The target is ABC-three component system middle component 6, from Enterobacterales.

Target sequence: MILPSKNIKPADSIICSGAYVMDIILNAGRLTFDDILSSLNSVYPKKLNSEQLNLTINFLYILGRIDIKNDEIFATDL

Starting antibody Fv, numbered sequentially along each chain: VH: EVQLVQSGAEVKKPGSSVKVSCKASGGSFRSYRYSWVRQAPGQGLEWMGVIIPSYGNTNYAQKFQGRVTITADESTSTAYMELSSLRSEDTAVYYCAREDLGVYSNVLLYWGQGTLVTVSS VL: NFMLTQPHSVSESPGKTVTISCTRSSGSIKSRYVQWYQQRPGSAPTTVIYENNKRPSGVPDRFSGSIDSSSNSASLTISGLKTEDEADYYCQSYDLSAQSVVFGGGTKLTVL

Folding the sequences together gives this model.
Amino acid sequence: MILPSKNIKPADSIICSGAYVMDIILNAGRLTFDDILSSLNSVYPKKLNSEQLNLTINFLYILGRIDIKNDEIFATDL
Amino acid sequence: EVQLVQSGAEVKKPGSSVKVSCKASGGSFRSYRYSWVRQAPGQGLEWMGVIIPSYGNTNYAQKFQGRVTITADESTSTAYMELSSLRSEDTAVYYCAREDLGVYSNVLLYWGQGTLVTVSS
Amino acid sequence: NFMLTQPHSVSESPGKTVTISCTRSSGSIKSRYVQWYQQRPGSAPTTVIYENNKRPSGVPDRFSGSIDSSSNSASLTISGLKTEDEADYYCQSYDLSAQSVVFGGGTKLTVL
């Protein structure tokens, strides 16, 4: 049986986008979801939509790398 | 009390390099961003770049990309800025400044005393 | 990439009020916080306003900051001017797309 598949490599989509998002947050400090999306898509060759960024943010949050307060996203204290 | 103490004044020849140090006290060194800002005589403030010691992350202003290197040594709580291929227009006072990672976004709240670098033949 | 434009100089008499403008060339002034720094001759800058309108401990309440969306500018207002306020003043914001700190050109305040 051949299943139709999206040839999506989870490690490529989340680990790579996670690194880009962390770079933006570490340089900018606190910023909104929309600020991250706009900045990411202006500086990196791979464009993300809102759904992809949301998955990336959730991944970073679960890893404890970022936190969210008052609709602002920031790196956790190390 | 937060203090940033910089290395002393230097006189350099064109084509050489300079490395300025910034020793930080007050708080955990690795938990902050350390920016470098220069000011040519009679001119305004010019941002050069930043390091985040905990991540080793650096970012440089486009004007200095390729000539500036910013590093940090956590064991001595010291940030460094090295500028290569010096020219007479690089004569300036060089400041280090500390920013918070998450609370005071890109606020240069604490400044070092400045280091005069003179580039002359 | 945007620039922050300040008047080159302003002057006013002791006891009066001065306002120094900081106009952003593109994108909204509200998109990122604005800071203000005071630099007296021969000294390092010090922060007098952060996050648009907040004062660090030790900065007198006669220093205030504001944002005006219609002119796309920030303002530093100093009331009850003192001769010790004579200094250069810089606004600062952050350019997300360039990942860079941006300073205004600076304003020399003279208290006559």
């Amino acid at each position: 049986m051949i299943l139709p598949s999206k040839n999506i490599k989870p490690a490529d989509s989340i680990i790579c986008s996670g690194a880009y998002v962390m770079d933006i947050i570490l340089n900018a400090g606190r910023l909104t979801f929309d600020d991250i999306l706009s900045s990411l898509n202006s500086v990196y060759p791979k464009k993300l939509n809102s759904e992809q960024l949301n998955l990336t943010i959730n991944f970073l949050y679960i890893l404890g790398r970022i936190d969210i307060k008052n609709d602002e996203i920031f790196a956790t204290d190390l | 009390e937060v203090q940033l103490v910089q290395s002393g004044a230097e006189v350099k020849k064109p084509g050489s390099s300079v490395k300025v140090s910034c020793k930080a006290s007050g708080g955990s060194f690795r938990s902050y961003r350390y920016s470098w800002v220069r000011q040519a005589p009679g001119q305004g403030l010019e941002w050069m770049g930043v390091i985040i010691p905990s991540y080793g992350n650096t970012n440089y202003a486009q004007k200095f990309q390729g000539r500036v290197t910013i590093t940090a040594d956590e064991s001595t709580s010291t940030a460094y800025m090295e500028l290569s291929s010096l020219r007479s227009e690089d004569t300036a006072v060089y400041y280090c400044a500390r920013e918070d990672l998450g609370v005071y976004s890109n606020v240069l709240l604490y400044w070092g005393q400045g280091t005069l670098v003179t580039v002359s033949s | 990439n945007f620039m922050l434009t300040q008047p080159h100089s302003v002057s006013e008499s002791p006891g009066k009020t001065v306002t120094i403008s900081c106009t952003r060339s593109s994108g909204s002034i509200k998109s990122r916080y604005v800071q203000w720094y005071q630099q007296r001759p021969g000294s390092a800058p010090t922060t007098v306003i952060y996050e648009n309108n907040k004062r660090p401990s030790g900065v007198p309440d006669r220093f205030s900051g504001s944002i005006d969306s219609s002119s796309n500018s920030a303002s530093l207002t100093i009331s009850g001017l003192k001769t010790e306020d004579e200094a250069d003043y810089y606004c600062q914001s952050y350019d997300l797309s360039a990942q860079s700190v941006v300073f205004g050109g600076g304003t020399k305040l003279t208290v006559l």

All structures and binding effects described here come from computation, not measurement.

The first step changes H:arginine 30 to alanine, H:serine 105 to threonine, L:serine 31 to isoleucine and L:serine 97 to aspartate (H: and L: mark the heavy and light chains; target residues have no prefix). H:Ser105 hydrogen-bonds to the Ala28 backbone, while the others graze Leu78, Asp35, Ser42 and Val43. The set is computed to be strongly unfavorable. No reliable binding pose emerges to show why.

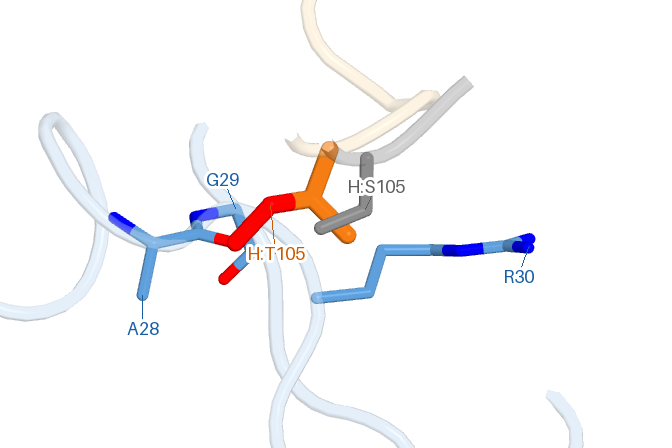
H:serine 105 to threonine near Ala28 and Arg30, with the old side chain gray, the new one orange and target residues blue. The close-ups each come from a single predicted structure, whose polar contacts are dashed; some don't hold up in repeat predictions, and the text doesn't count them.

Step 2 returns to the start and changes L:arginine 32 to aspartate, L:leucine 96 to lysine and L:serine 97 to tyrosine. L:Arg32 bonds to the Ala28 and Arg30 backbones, L:Leu96 rests against Asp35, and L:Ser97 skims Ser42 and Val43. The computed effect is very unfavorable, with no dependable pose. One plausible cost is that aspartate cannot donate hydrogen bonds as arginine does.

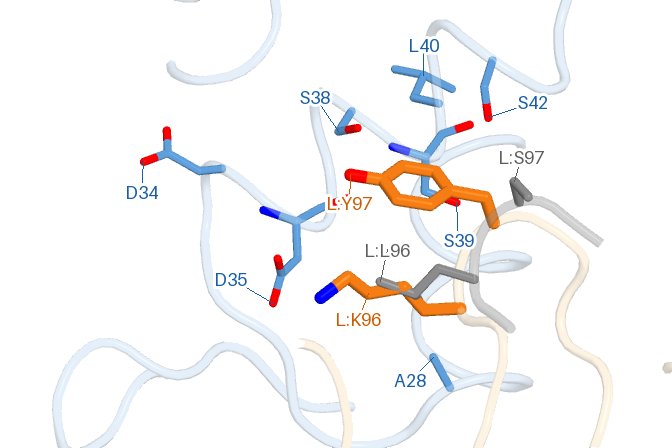
L:leucine 96 to lysine and L:serine 97 to tyrosine, overlaid on the earlier pose near Asp35 and Ser42.

Step 3 changes L:serine 31 to tyrosine, L:leucine 96 to arginine and L:glutamine 99 to glutamate. The serine and leucine touch Asp35, and the glutamine hydrogen-bonds to Asp23. This is computed to be highly unfavorable. The pose is uncertain, but glutamate may repel Asp23.

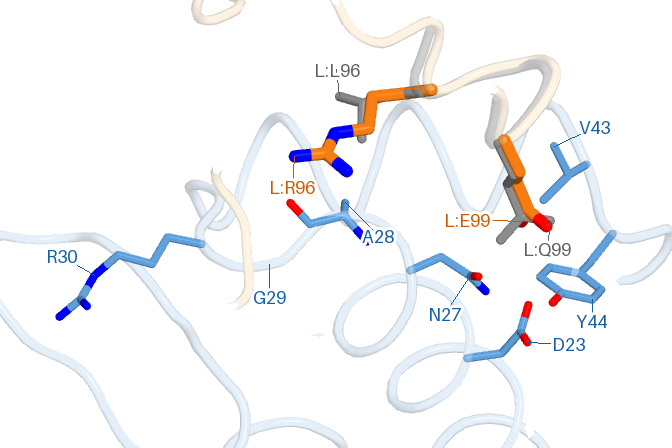
L:leucine 96 to arginine and L:glutamine 99 to glutamate, overlaid on the earlier pose near Asp23 and Ala28.

Step 4 changes H:arginine 33 to threonine, H:tyrosine 55 to lysine and L:tyrosine 94 to leucine. H:Arg33 bonds to the Leu26 backbone, H:Tyr55 covers Met22, Leu26 and Leu78, and L:Tyr94 lies against Asn27 and Ala28. Together the changes are computed to be strongly unfavorable. No convincing complex forms, perhaps because both rings and a backbone bond go at once.

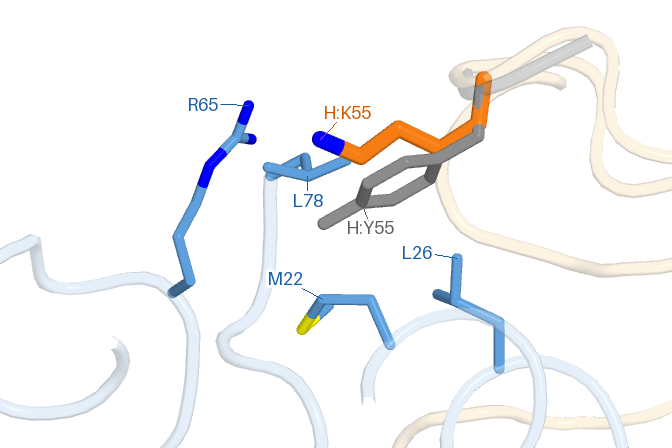
H:tyrosine 55 to lysine, overlaid on the earlier pose near Met22, Leu26 and Leu78.

Step 5 changes H:valine 50 to alanine, trimming a residue that brushes Asn27. The computed effect is neutral, so valine stays. Alanine makes no lasting contact, and H:Arg33 shifts its backbone bond from Leu26 to Asn27. The valine probably contributes little.

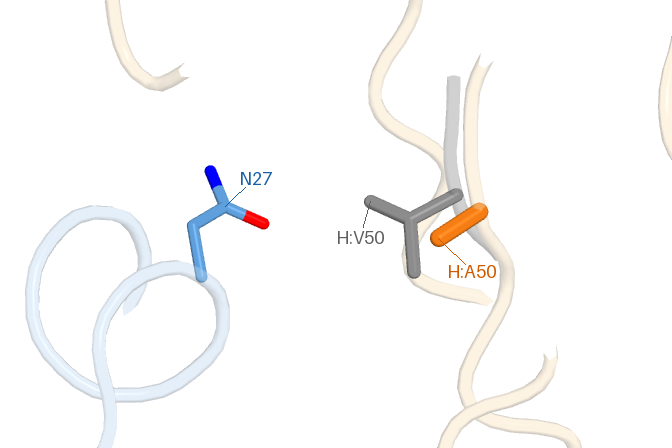
H:valine 50 to alanine beside Asn27.

Step 6 changes H:asparagine 106 to methionine, L:tyrosine 94 to phenylalanine and L:leucine 96 to valine. H:Asn106 bonds to the Asn27 backbone and touches Ala28, L:Tyr94 meets both residues, and L:Leu96 meets Asp35. The result is computed to be very unfavorable. The pose is unresolved, though losing the amide and hydroxyl may leave backbone groups without partners.

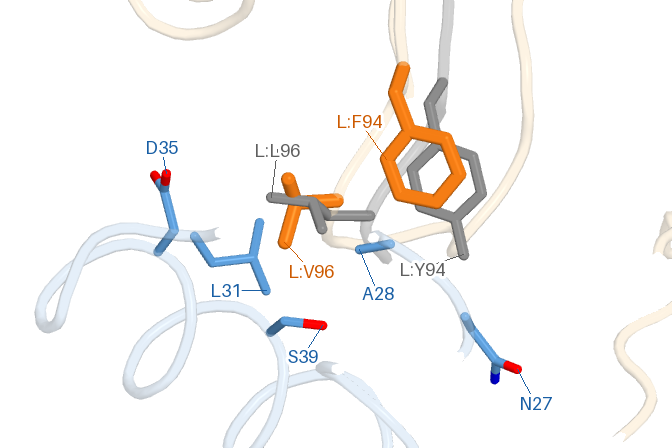
L:leucine 96 to valine and L:tyrosine 94 to phenylalanine near Asn27, Ala28 and Asp35.

Step 7 changes H:tyrosine 104 to proline, where the tyrosine has no stable target contact. It is computed to be neutral and is not kept. Proline settles against Arg30, a contact that seems insufficient alone.

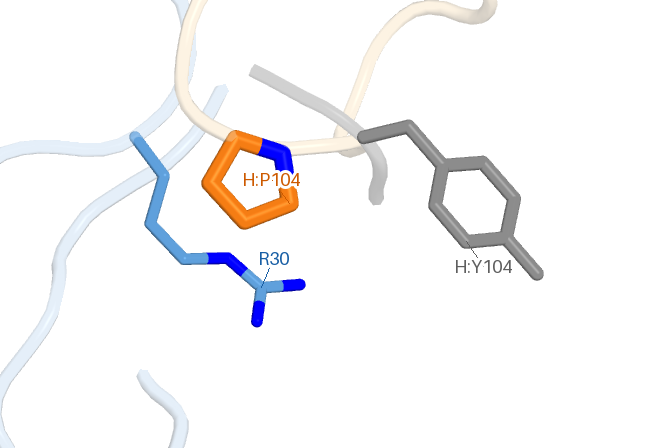
H:tyrosine 104 to proline beside Arg30, with the old binder overlaid on the new pose.

Step 8 combines H:tyrosine 104 to proline with H:asparagine 57 to histidine and H:glycine 102 to serine. H:Asn57 lightly touches Asp23, Leu26 and Asn27, and H:Gly102 grazes Arg30. Computed to be strongly favorable, this becomes the best design so far. H:His57 presses against Asp23 and Leu26 and hydrogen-bonds to Asn27, H:Pro104 meets Arg30, and H:Ser102 has no stable contact. H:Tyr55 also reaches Ala75 and Thr76, and H:Arg33 adds a bond to the Asn27 backbone. Histidine's polar ring may fill its site better than the smaller amide, but it is not tested alone.

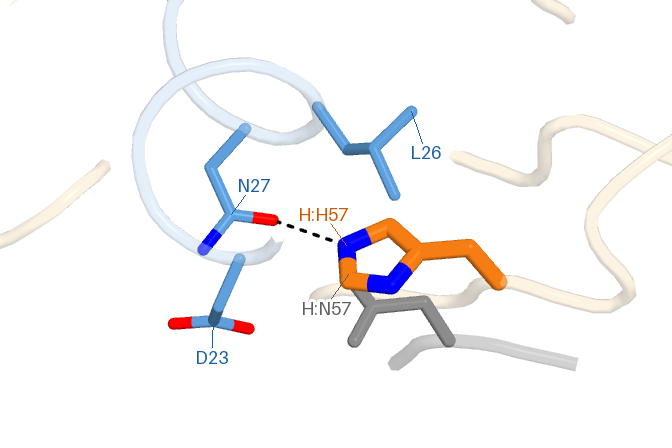
H:asparagine 57 to histidine beside Asp23, Leu26 and Asn27.

On that design, step 9 changes H:valine 103 to serine, L:lysine 30 to threonine, L:tyrosine 33 to glycine and L:leucine 96 to isoleucine. The valine and lysine lack stable contacts, L:Tyr33 bonds to Glu72, and L:Leu96 now rests on Leu31. The set is computed to be favorable, and all four changes carry forward. L:Ile96 spans Leu31 and Asp35, H:Ser103 skims Ala28 through Arg30, and H:Leu101 gains contact with Asp77. Better packing may outweigh the lost Glu72 bond.

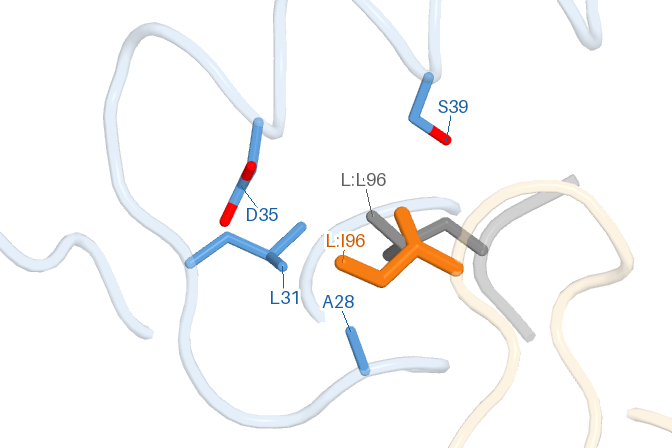
L:leucine 96 to isoleucine near Leu31 and Asp35.

Step 10 changes H:arginine 30 to tryptophan, H:isoleucine 52 to phenylalanine and L:tyrosine 94 to leucine. H:Arg30 grazes Leu78, H:Ile52 meets Leu26, and L:Tyr94 now bonds to the Asn27 backbone while covering Asn27 and Ala28. The computed outcome is highly unfavorable. The new heavy-chain rings keep their contacts, but leucine retains only Ala28, and H:Ser102 and H:Pro104 lose their packing against Phe74 and Arg30. Removing tyrosine's hold on Asn27 may contribute.

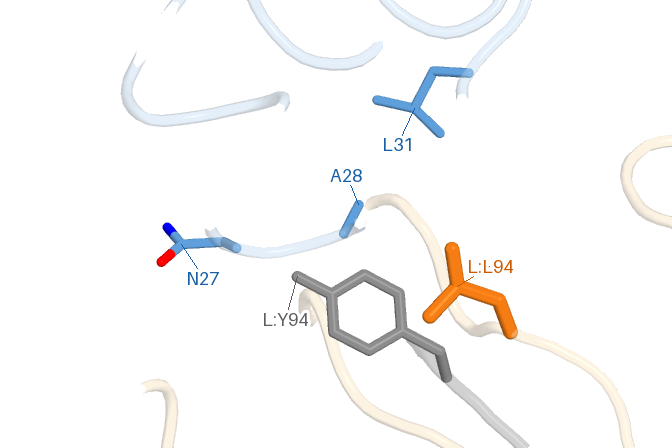
L:tyrosine 94 to leucine near Asn27 and Ala28.

Step 11 changes H:serine 102 to glutamate, H:proline 104 to glutamate and L:isoleucine 96 to histidine. H:Ser102 now bonds to Arg30 and touches Phe74, H:Pro104 meets Arg30, and L:Ile96 covers Leu31 and Asp35. This is computed to be strongly unfavorable, with no trustworthy pose. Although glutamates could attract Arg30, lost loop rigidity or nonpolar packing may matter more.

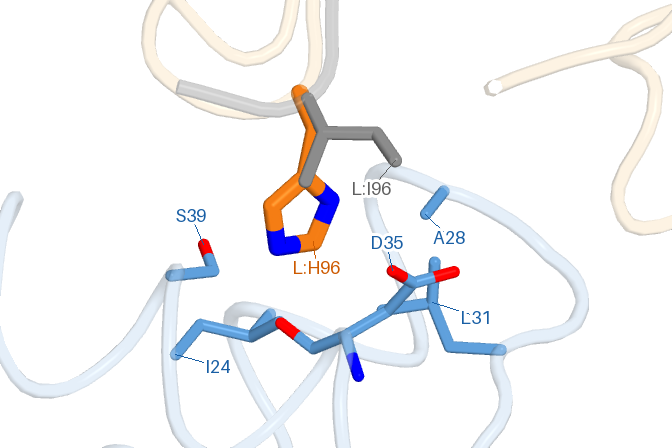
L:isoleucine 96 to histidine, overlaid on the earlier pose near Leu31 and Asp35.

Step 12 changes H:arginine 30 to serine, H:serine 103 to glycine, L:isoleucine 96 to valine and L:serine 97 to aspartate. Of these residues, only L:Ile96 has close contacts, with Leu31 and Asp35. The combination is computed to be very unfavorable. L:Asp97 gains a bond to Ser42, but L:Val96 merely brushes Ser39 and Val43, and H:Leu101 and H:Pro104 lose their packing. Valine may be too short for this site.

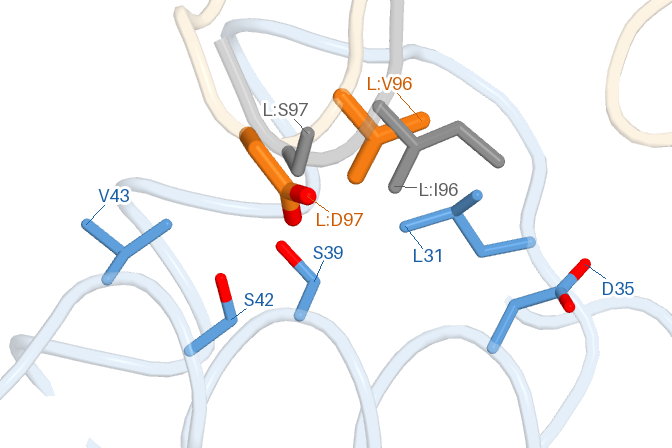
L:isoleucine 96 to valine and L:serine 97 to aspartate near Leu31, Asp35 and Ser42.

Step 13 changes H:asparagine 59 to aspartate, H:leucine 101 to phenylalanine and L:tyrosine 94 to aspartate. H:Asn59 and L:Tyr94 both contact Asn27, and H:Leu101 meets Asp77. The computed effect is strongly unfavorable. No clear pose results, possibly because two carboxylates are costly to bury around Asn27.

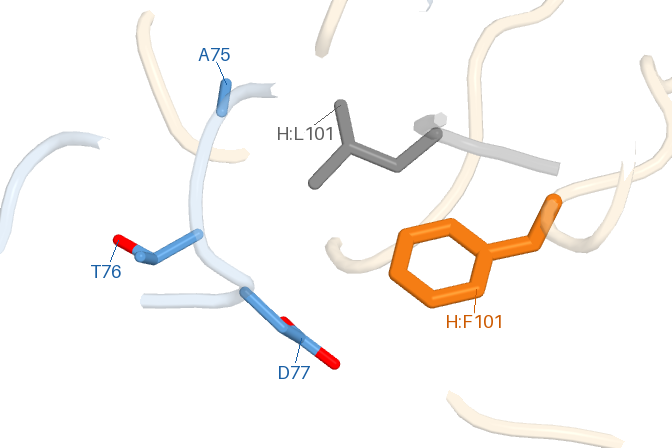
H:leucine 101 to phenylalanine, overlaid on the earlier pose near Thr76 and Asp77.

Step 14 changes H:glutamate 99 to glycine, at a position without stable target contact. The change is computed to be favorable and is kept. Glycine makes no contact either, but H:Arg30 gains a bond to the Leu78 backbone, while some light-chain packing on Leu31 and Asn27 lapses. The benefit is probably indirect, through loop shape or reduced negative charge.

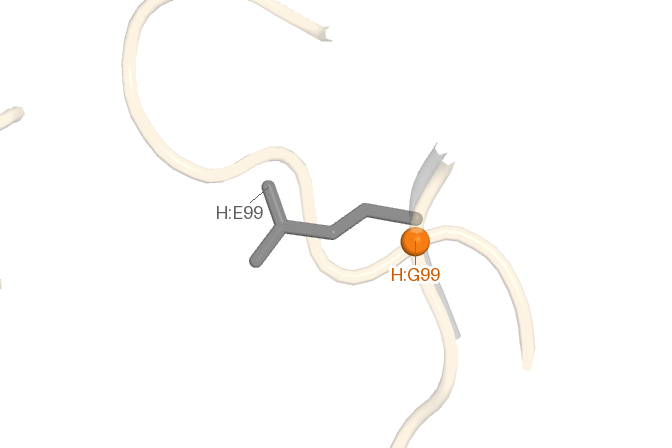
H:glutamate 99 to glycine, with no target residue near enough to draw.

Step 15 changes H:tyrosine 55 to valine, L:arginine 32 to glutamine and L:glutamate 51 to glutamine. H:Tyr55 covers Met22, Leu26, Ala75 and Leu78 and bonds to Arg65 and Thr76. L:Arg32 holds the Ala28 and Arg30 backbones, and L:Glu51 grazes Arg30. The set is computed to be highly unfavorable. Valine reaches only Leu26, and L:Gln32 bonds to Asp35 instead, suggesting that shorter side chains cannot keep the original anchors.

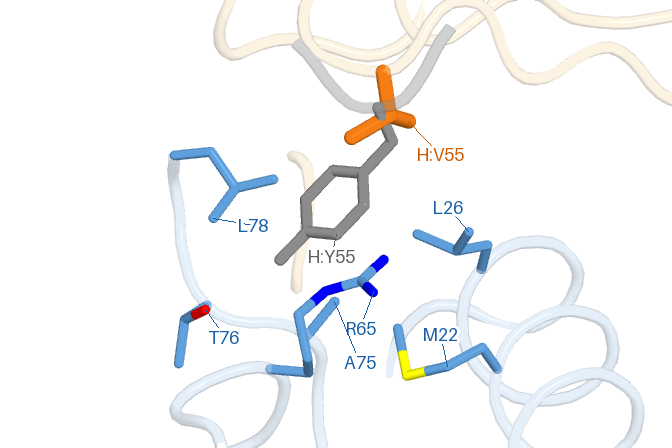
H:tyrosine 55 to valine near Met22, Leu26, Thr76 and Leu78.

Step 16 changes H:tyrosine 55 to tryptophan, H:leucine 101 to phenylalanine, H:serine 102 to arginine and L:tyrosine 94 to aspartate. The old residues contact, respectively, the Leu26 patch, Asp77, Phe74, and Asn27 with Ala28. The result is computed to be very unfavorable. The new rings preserve their packing and H:Arg102 bonds to Arg30 through its own backbone, but L:Asp94 only skims Ala28. Lost Asn27 contacts and tyrosine hydrogen bonds are plausible causes.

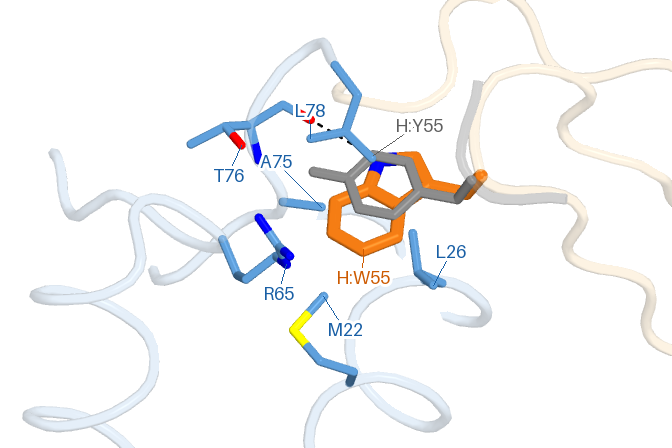
H:tyrosine 55 to tryptophan near Met22, Leu26, Arg65 and Thr76.

Step 17 changes H:arginine 33 to tyrosine, where arginine bonds to the Leu26 and Asn27 backbones. This single change is computed to be strongly unfavorable. Tyrosine finds no stable contact, and H:Arg30 and H:Tyr55 also lose backbone bonds. A rigid phenol probably cannot replace arginine's flexible reach and multiple donors.

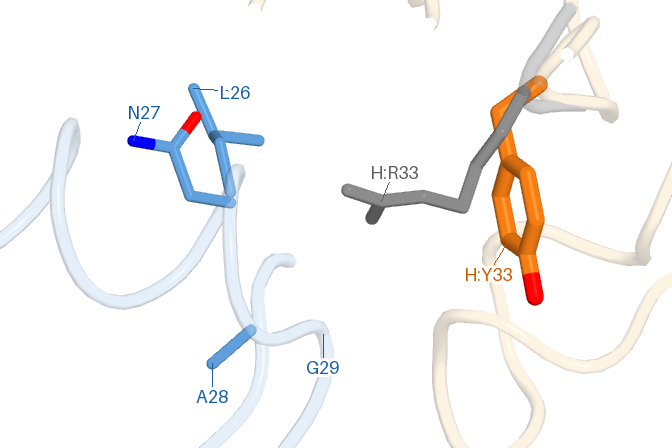
H:arginine 33 to tyrosine beside Leu26 and Asn27.

Step 18 changes H:serine 102 to glycine, removing a side chain that lies against Phe74. The computed effect is neutral, and serine stays. Glycine's backbone bonds to Arg30, while L:Gln99 loses its bond to Asp23. The serine side chain therefore seems dispensable.

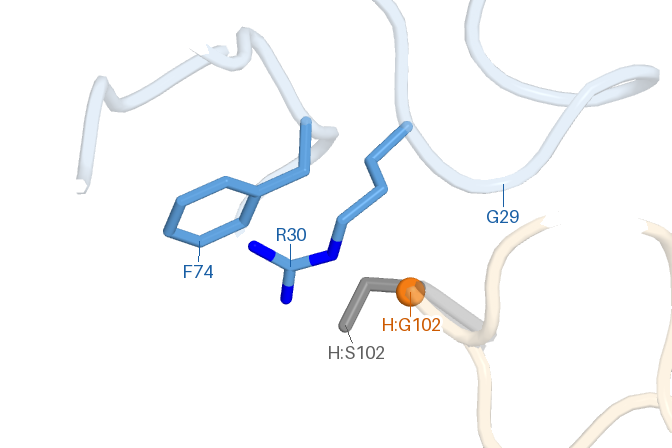
H:serine 102 to glycine near Arg30 and Phe74.

The best design overall comes from step 14 and carries the changes of steps 8, 9 and 14. Its binding is computed to be far more favorable than that of the start.

Final sequence: VH: EVQLVQSGAEVKKPGSSVKVSCKASGGSFRSYRYSWVRQAPGQGLEWMGVIIPSYGHTNYAQKFQGRVTITADESTSTAYMELSSLRSEDTAVYYCARGDLSSPSNVLLYWGQGTLVTVSS VL: NFMLTQPHSVSESPGKTVTISCTRSSGSITSRGVQWYQQRPGSAPTTVIYENNKRPSGVPDRFSGSIDSSSNSASLTISGLKTEDEADYYCQSYDISAQSVVFGGGTKLTVL

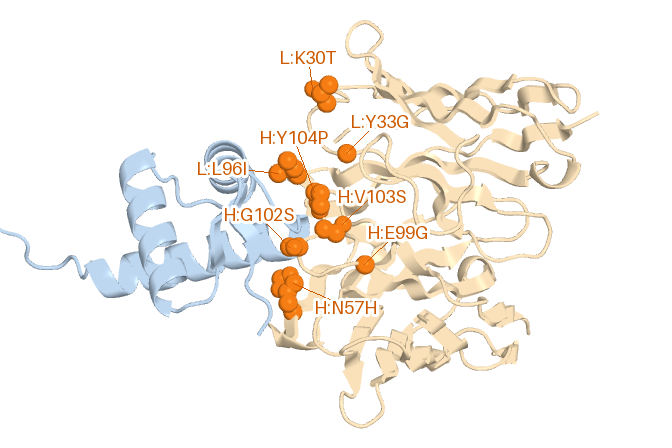
The final complex, with the target pale blue, the binder pale orange and side chains that differ from the start as orange spheres.

The predictions favor a binder that offers hydrogen-bond donors to the target backbone from Leu26 to Arg30. H:Arg33 has the clearest support, joined by L:Arg32, H:Asn106 and L:Tyr94. They also favor tyrosine at H:55 over the nonpolar Met22, Leu26 and Leu78 patch, a polar ring at H:57 beside Asn27, and leucine or isoleucine at L:96, although these preferences rest on combined changes. Glycine is preferred to glutamate at H:99, and either glycine or serine suits H:102. The predictions argue against shortening the anchoring side chains, placing acids near Asp23 or Asn27, and trading close packing for an isolated hydrogen bond.